# A nanobody against a Frigoribacterium DUF3515 protein

This site asks a binder to cover greasy and polar surface at once. Hydrophobic side chains on the target's strands and helix lie beside loops rich in proline, threonine and exposed backbone, where burying a polar group without a partner has a cost. The target is a DUF3515 family protein from Frigoribacterium, possibly a single domain of it, and the binder is a 114-residue nanobody. Nothing here has been assayed: all structures and effects on binding are model predictions.

Target sequence: MVPAADANSVECAQVTVHLPDSIGETETRRETDAQATGAWGEPTTVLLRCGATEPGPTDLPCYTIQGVDWIVDSPENDPQSAILTTYGRSPAVEVIFSTTKLTGANVMEDLADAVGYLPTNGRACTSTEDLP

Starting nanobody: QVQLVESGGGLVQVGGSLRLSCVVSGSVSSNALMGWYRQAPGKRREMVADIVSDGDADYAGSVKGRFTISRDNAKKTSYLQMNNVKPEDTGVYYCRLMYIFEYWGQGTQVTVSS

Predicted complex (target, then binder):
């Protein structure tokens, strides 16, 4: 039995009801057919899914924006997108966004209020610049 | 810390050419969007061109066909080749880098004389 699925639904419901109407002032929220998801832009420039698992140990950059920690990944097969995953919260939120339309900071700032409803788990970013 | 340094601005005659360069220092993702914006006196800053890491470029309608943006990822440099310049191209040209954060250069003045 995995009680995290039911707990994830409750915490993710809190995230979902607090999602912003727009991201970066330009990307307007759209309807989605899946539970605990969000989509913005036409065509879509931001996709959000709540209920994800944190990445394991990683050298990927970790940023703190408005009290929420995020891991950033840059997929090799899509140079115009980036992936943000909340860190130190269980369940996690995963966001894929267009780096040609938005900064990661725009996305993280506009989502901070909603994702802040996720319970923390004691892990946090180490604040570092220019990691080797 | 990321810094952007523009060069190549100055005075150019109508119909002439000028090449702007922007060198990025510091740690930056290869997926960062590089771009050029400009601002004429009394006007808002407007996009001129941008270019993604794979070379795909986009241009404002007012400069399409006359300006070319390019980038050298190994040198962390973007270039704006300005051809057939017009008086309305006069302004301060800013280099922009965009990924997680947005960074701007200090700007370089381009003045088109008749």
């Amino acid at each position: 039995m995995v009680p995290a699925a039911d707990a994830n639904s409750v915490e993710c419901a809190q995230v979902t009801v607090h999602l912003p109407d727009s991201i970066g002032e330009t990307e307007t929220r759209r309807e989605t057919d899946a539970q605990a998801t969000g989509a913005w832009g036409e065509p879509t420039t931001v996709l959000l899914r709540c209920g994800a698992t944190e990445p394991g140990p990683t050298d990927l950059p970790c940023y703190t924006i408005q009290g929420v920690d995020w891991i950033v990944d840059s997929p090799e097969n899509d140079p115009q997108s980036a992936i943000l995953t909340t860190y130190g919260r269980s369940p996690a939120v995963e966001v894929i966004f267009s780096t040609t339309k938005l900064t990661g900071a725009n996305v993280m700032e506009d989502l901070a209020d909603a994702v802040g409803y996720l319970p923390t788990n004691g892990r946090a970013c180490t604040s570092t610049e220019d990691l080797p | 810390q990321v810094q952007l340094v523009e060069s190549g601005g100055g005075l150019v005659q109508v119909g002439g050419s000028l090449r702007l360069s922007c060198v990025v220092s510091g740690s930056v993702s290869s997926n960062a969007l590089m771009g050029w914006y400009r601002q004429a006196p009394g006007k808002r800053r407007e996009m001129v061109a941008d270019i993604v890491s794979d070379g795909d470029a986009d241009y404002a309608g007012s400069v399409k066909g006359r300006f070319t943006i390019s980038r050298d990822n190994a040198k962390k440099t973007s270039y704006l080749q300005m051809n057939n310049v017009k008086p309305e191209d006069t302004g301060v040209y800013y280099c922009r880098l965009m990924y997680i954060f947005e960074y701007w250069g200090q700007g370089t003045q381009v003045t088109v004389s008749s």

Numbering runs sequentially along each chain, with no antibody scheme, and changes always refer to the nanobody.

In the starting model, CDR3 makes most of the contact. Its M98 lies along target residues T100 to T103, and its Y99, I100 and F101 cover the strand and helix surface. In CDR1, N31 touches target P79 and L33 touches target T100, while V52 of CDR2 meets target Q80. This design is the current lead at the outset.

## The CDR3 tip and the proline-bearing loop

Versus the current lead, Y99N+I100L is predicted to bind far worse. Before the changes, Y99 hydrogen-bonds to target S74 and rests on A82 and T99, while I100 fits against target Y63, V72 and G104. The mutant has no reliable docked structure. Losing the ring and moving the branch point of its neighbour could each disturb the fit.

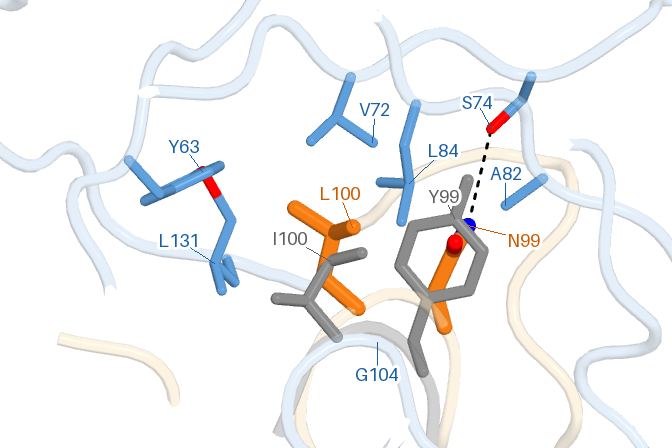
Y99N+I100L near target Y63, V72, S74 and A82, with old side chains gray, new ones orange and target residues blue. The close-ups each come from a single predicted structure, whose polar contacts are dashed; some don't hold up in repeat predictions, and the text doesn't count them.

The S29D+N31S+S53N mutant is built from the current lead and is modelled as the weaker binder. Position 31 trades its packing on target P79 for a hydrogen bond to target S74, while positions 29 and 53 stay at the fringe. Y99 gains contact with target V72. The new interactions may not repay the loss on the proline, although any of the changes could contribute.

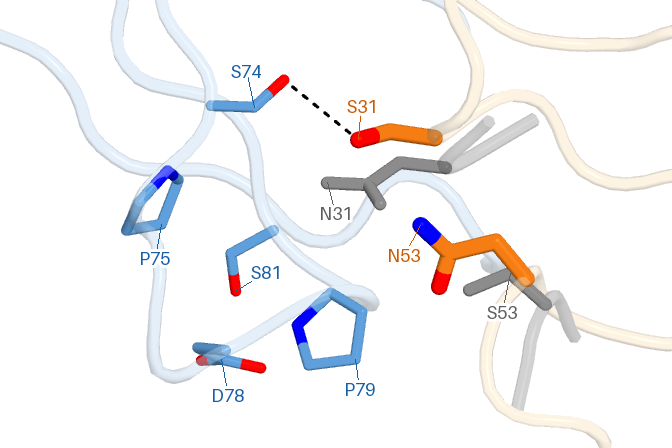
N31S and S53N beside target S74, P75, D78 and P79.

There is reason to expect that N31T+L33T+D56Q makes binding weaker. Where N31 and L33 sit against target P79 and T100, the threonines only graze the surface. Q56 gains a hydrogen bond to target Q80, and Y99 again reaches target V72. As before, the likely cost is thinner packing by CDR1.

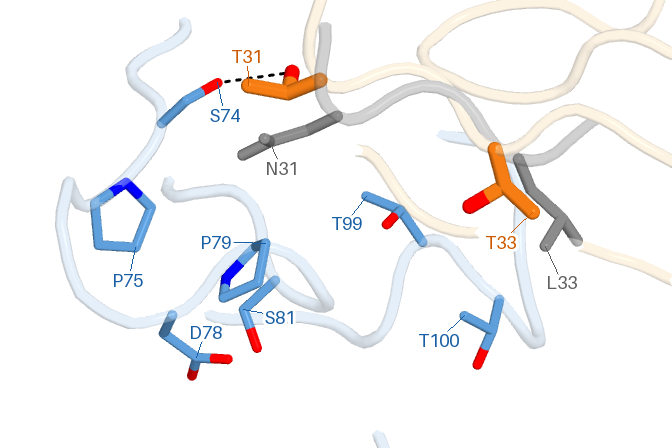
N31T and L33T near target S74, P79, T99 and T100.

## The strand surface and its rim

Against the current lead, S27R+Y99L+F101L is computed to bind far worse. S27 has no steady contact to lose, but the other changes remove the ring over target A82 and T99 and the ring against target Y63 and A105. No dependable pose emerges. Leucine keeps the hydrophobic character, so these positions may also need a broad, flat shape.

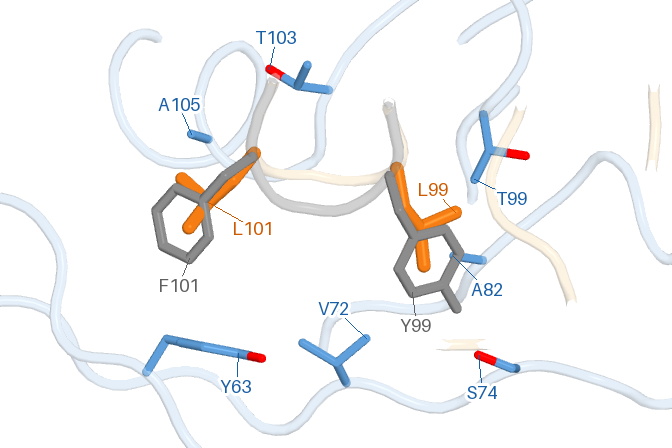
Y99L and F101L near target Y63, A82, T99 and A105, with the mutant laid onto the earlier design's pose.

D56T+I100L, made from the current lead, is the weaker binder in the prediction. Position 56 merely brushes target Q80 either way. L100 keeps the backbone hydrogen bonds to target G104 and A105 and still meets Y63 and V72, but it stops packing on G104, and the nanobody's F101 loses target Y63. Isoleucine's branch near the backbone probably suits this spot better. Since this mutant still docks, Y99N looks like the larger problem in the first mutant.

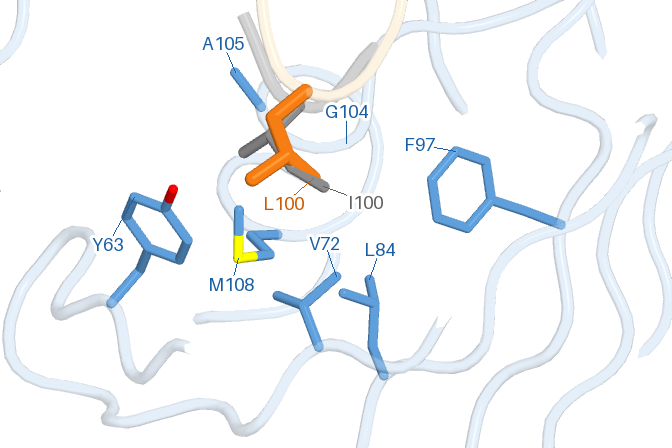
I100L among target Y63, V72, G104 and A105.

N31I is expected to make binding far weaker. This lone change replaces the amide resting on target P79, and the complex can no longer be modelled with confidence. Hydrophobicity is evidently not enough here. A branched side chain with no hydrogen-bonding group may fit poorly against the loop's polar backbone.

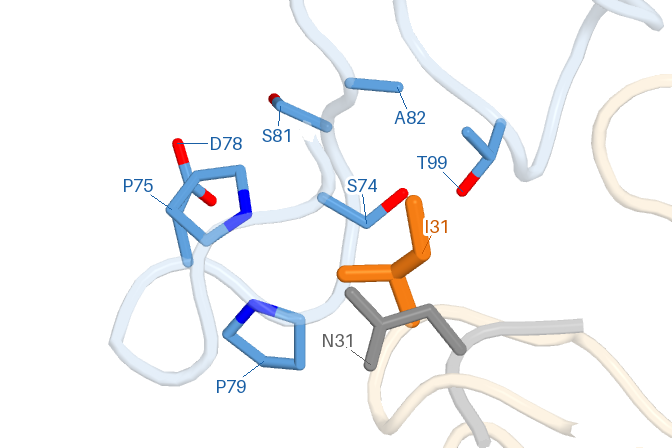
N31I beside target S74, P75, D78 and P79.

Compared with the current lead, S27V+Y99P is predicted to bind far worse. Position 27 starts without a stable contact, whereas Y99 uses both its side chain and its backbone, the latter bonding to target G104. Proline removes the aromatic ring and the backbone NH and constrains the loop, which could explain why no credible pose is found.

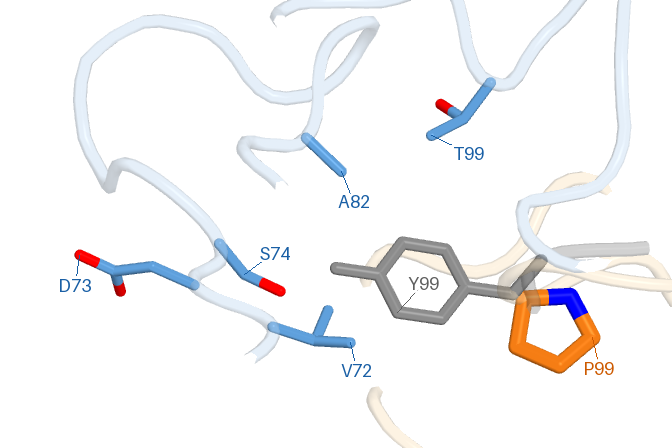
Y99P near target V72, S74, A82 and T99, with the mutant laid onto the earlier design's pose.

## Along the threonine-rich loop

The S27Y+N31Y+L33K mutant of the current lead comes out as a far weaker binder in the model. It puts a bulky ring where N31 meets target P79 and a charge where L33 meets target T100, and its placement becomes uncertain. Crowding and a poorly solvated lysine are both plausible causes, and the tyrosine at 27 cannot be excluded.

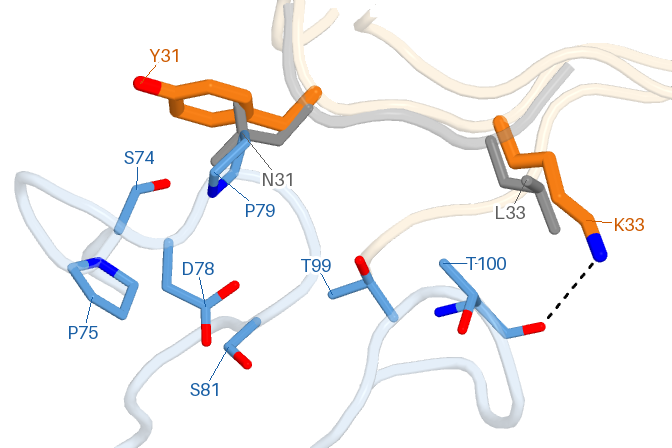
N31Y and L33K near target S74, P79, T99 and T100.

The expectation is that M98Y makes binding far weaker. M98 runs along target T100, K101, L102 and T103, and with tyrosine there the model settles on no trustworthy complex. Methionine's slim, flexible chain can probably follow this loop in a way that a rigid ring cannot.

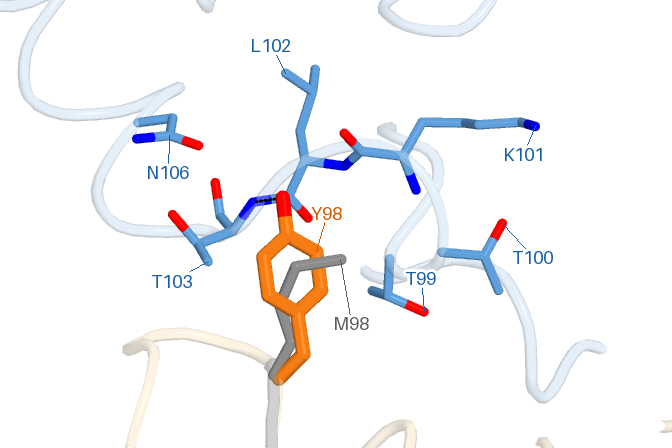
M98Y against the target loop from T99 to T103.

Versus the current lead, E102T is modelled to bind worse. Both side chains only skim target T103, so direct contact does not explain the result. Elsewhere, the nanobody's M98 loses target L102 while Y99 gains target V72, suggesting that position 102 influences how CDR3 sits.

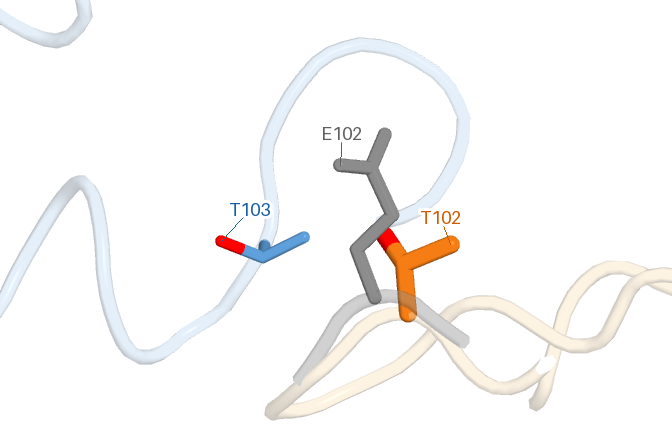
E102T next to target T103.

## Around the target's P79 and Q80

The D54L mutant, built from the current lead, is predicted to be the stronger binder. Aspartate hardly reaches target P79, whereas leucine packs on it. A proline ring offers an exposed nonpolar face, and covering it is a plausible source of the gain. This mutant becomes the current lead.

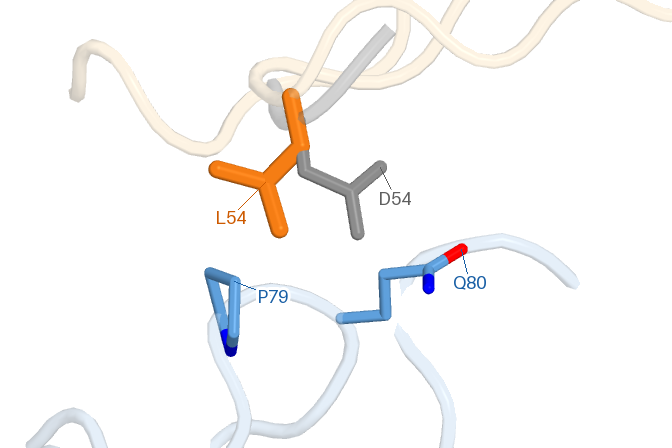
D54L beside target P79 and Q80.

There is reason to expect that S27I+N31R+L54D makes binding stronger than in the current lead. R31 keeps the contact with target P79, adds packing on S74, and hydrogen-bonds to the backbone of S74 and P75. Arginine seems well suited, with a flexible stem to lie on the loop and a tip that donates to carbonyls. I27 picks up target L131, and the restored D54 now packs on target P79 too.

Elsewhere, V52 reaches target P79 and D56 bonds to target Q80, while F101 gives up a contact with target P132. The credit cannot be divided among the changes, but leucine at 54 is dispensable in this combination. The mutant takes over as the current lead, carrying I27, R31 and the original D54.

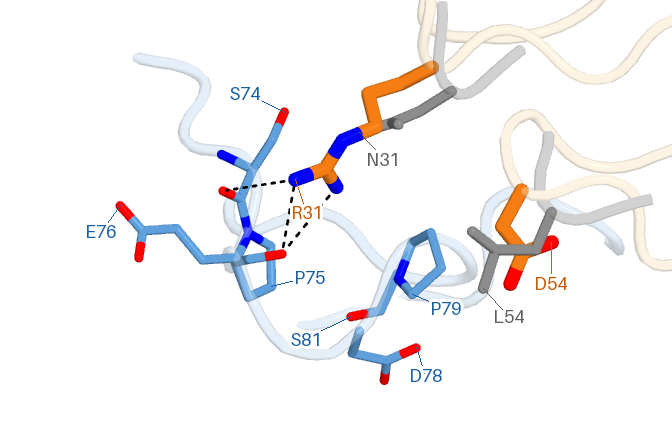
N31R and L54D near target S74, P75, E76, D78 and P79.

Relative to the current lead, V52A+Y99F is computed to bind better. F99 gives up the hydrogen bond to target S74, but retains packing on A82 and T99 and the backbone bond to G104, and adds V72. The ring therefore seems to matter more than the hydroxyl. A52 lets go of target P79 while staying on Q80, and D54 gains a hydrogen bond to that glutamine, perhaps because the smaller neighbour lets CDR2 settle. Neither change is tested alone, and both pass into the current lead.

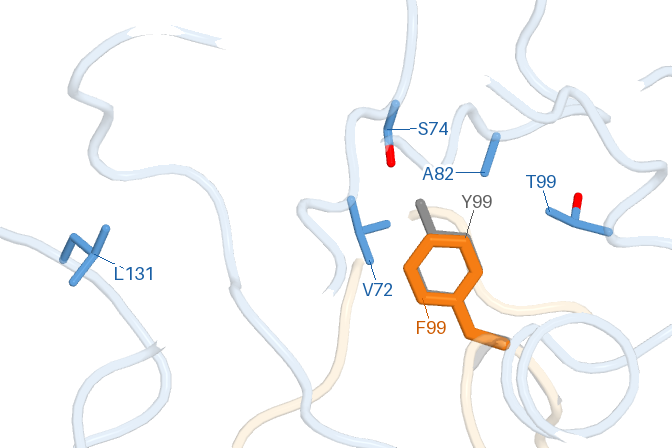
Y99F near target V72, S74, A82 and T99.

## CDR1 between the target's loops

R31F+L33R is built from the current lead and is expected to be a far weaker binder. Phenylalanine cannot make R31's hydrogen bond to the backbone of target P75, and arginine brings a charge to L33's contact with target T100. No convincing pose remains. The result echoes the earlier mutant with a ring at 31 and a cation at 33, again without separating the two.

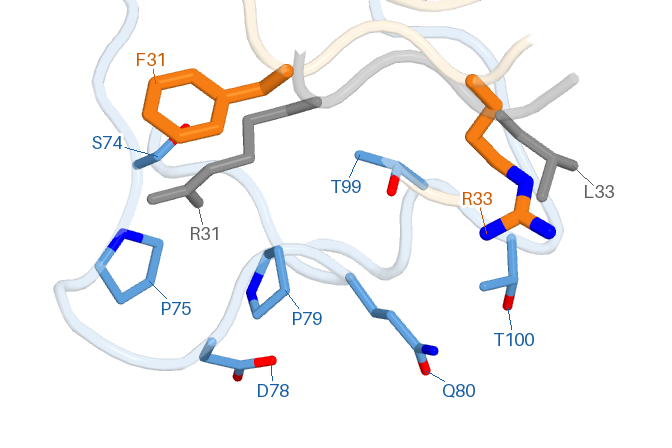
R31F and L33R near target S74, P75, P79 and T100.

The model indicates that L33A makes binding far weaker. Alanine still touches target T100, but the nanobody's M98 no longer does. Leucine thus appears both to cover the threonine and to support the methionine beside it. That role would also fit the poor results of the mutants with threonine, lysine or arginine here.

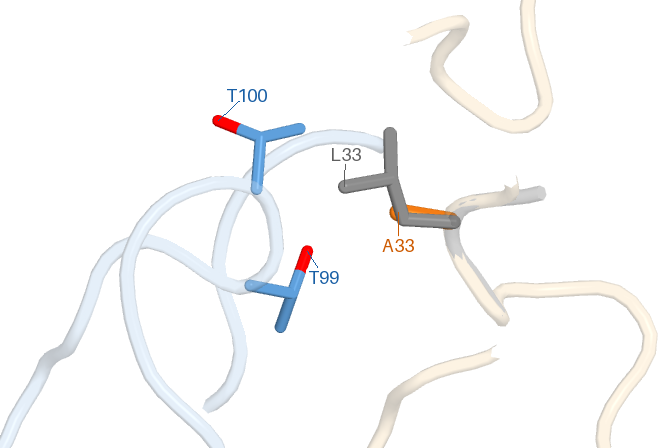
L33A beside target T99 and T100.

## CDR2 and the helix-facing side of CDR3

Versus the current lead, S53F+E102A is predicted to bind worse. F53 packs on target P79, which serine scarcely touches, and position 102 remains marginal to target T103. These contacts do not account for the decline. Losing the glutamate is a reasonable suspect, given E102T, but the new ring may have its own cost.

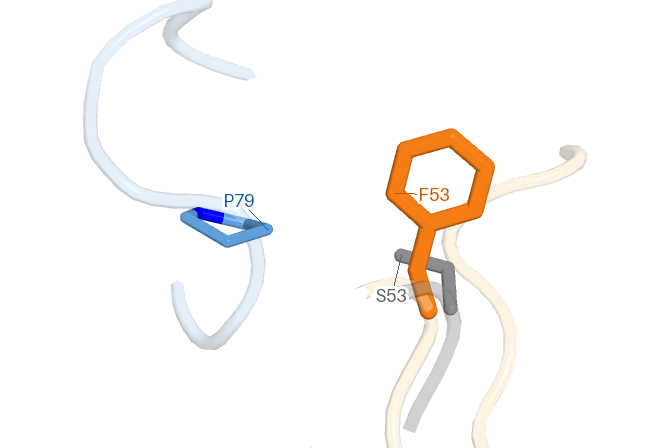
S53F beside target P79.

The D54N+I100F mutant, made from the current lead, is a far weaker binder by prediction. In the lead, D54 rests on target P79 and bonds to Q80, while I100 fits among target Y63, V72 and M108. The mutant cannot be placed reliably. Asparagine is close to aspartate in shape, so the likelier cause is a ring too large for the space at 100, though this is not isolated.

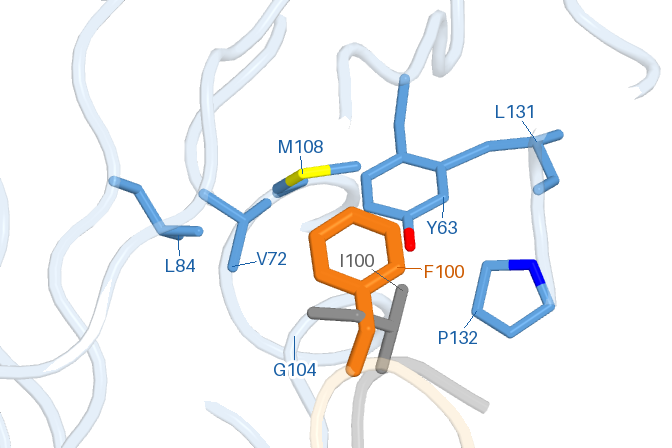
I100F among target Y63, V72, G104 and M108.

## The interface as a whole

The best design is S27I+N31R+V52A+Y99F relative to the start. It is predicted to bind far better than the starting nanobody, and its interface is modelled with confidence.

Final nanobody: QVQLVESGGGLVQVGGSLRLSCVVSGIVSSRALMGWYRQAPGKRREMVADIASDGDADYAGSVKGRFTISRDNAKKTSYLQMNNVKPEDTGVYYCRLMFIFEYWGQGTQVTVSS

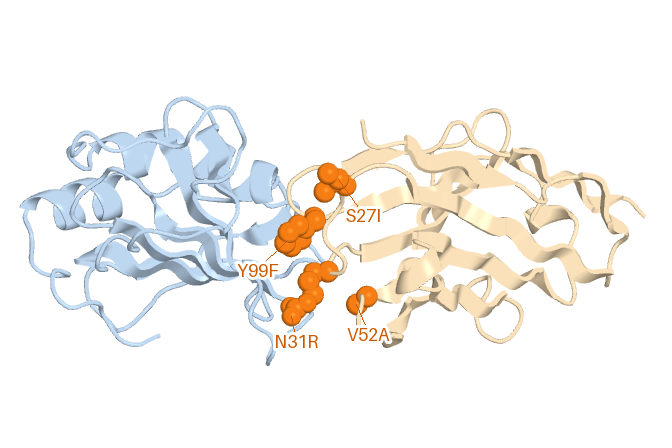
The final complex, with the target pale blue, the nanobody pale orange and side chains that differ from the start as orange spheres.

The predictions favor a closely fitted hydrophobic CDR3. That means flexible methionine at 98 along target T100 to T103, an aromatic ring at 99 over target V72, A82 and T99, and isoleucine at 100 against target Y63, V72 and M108. F101 completes the patch on target Y63, I65 and A105. The backbone at 99 and 100 should stay able to bond to target G104 and A105, and L33 should remain on target T100.

Around the target's P79, the favored combination mixes packing with hydrogen bonding: arginine at 31 reaching the backbone, a small residue at 52, and aspartates at 54 and 56 bonding to target Q80. Leucine at 54 also helps in the starting background. I27 is carried along, but is not among the main contacts of the final model.

The clearest things to avoid, each predicted to be harmful alone, are isoleucine at 31, alanine at 33, tyrosine at 98 and threonine at 102. Combined changes also argue against rings at 31, polar or charged residues at 33, loss of the rings at 99 and 101, and leucine or phenylalanine at 100. On this target, the predictions favor preserving the shape of the core and adding contacts at its edge only where that core stays intact.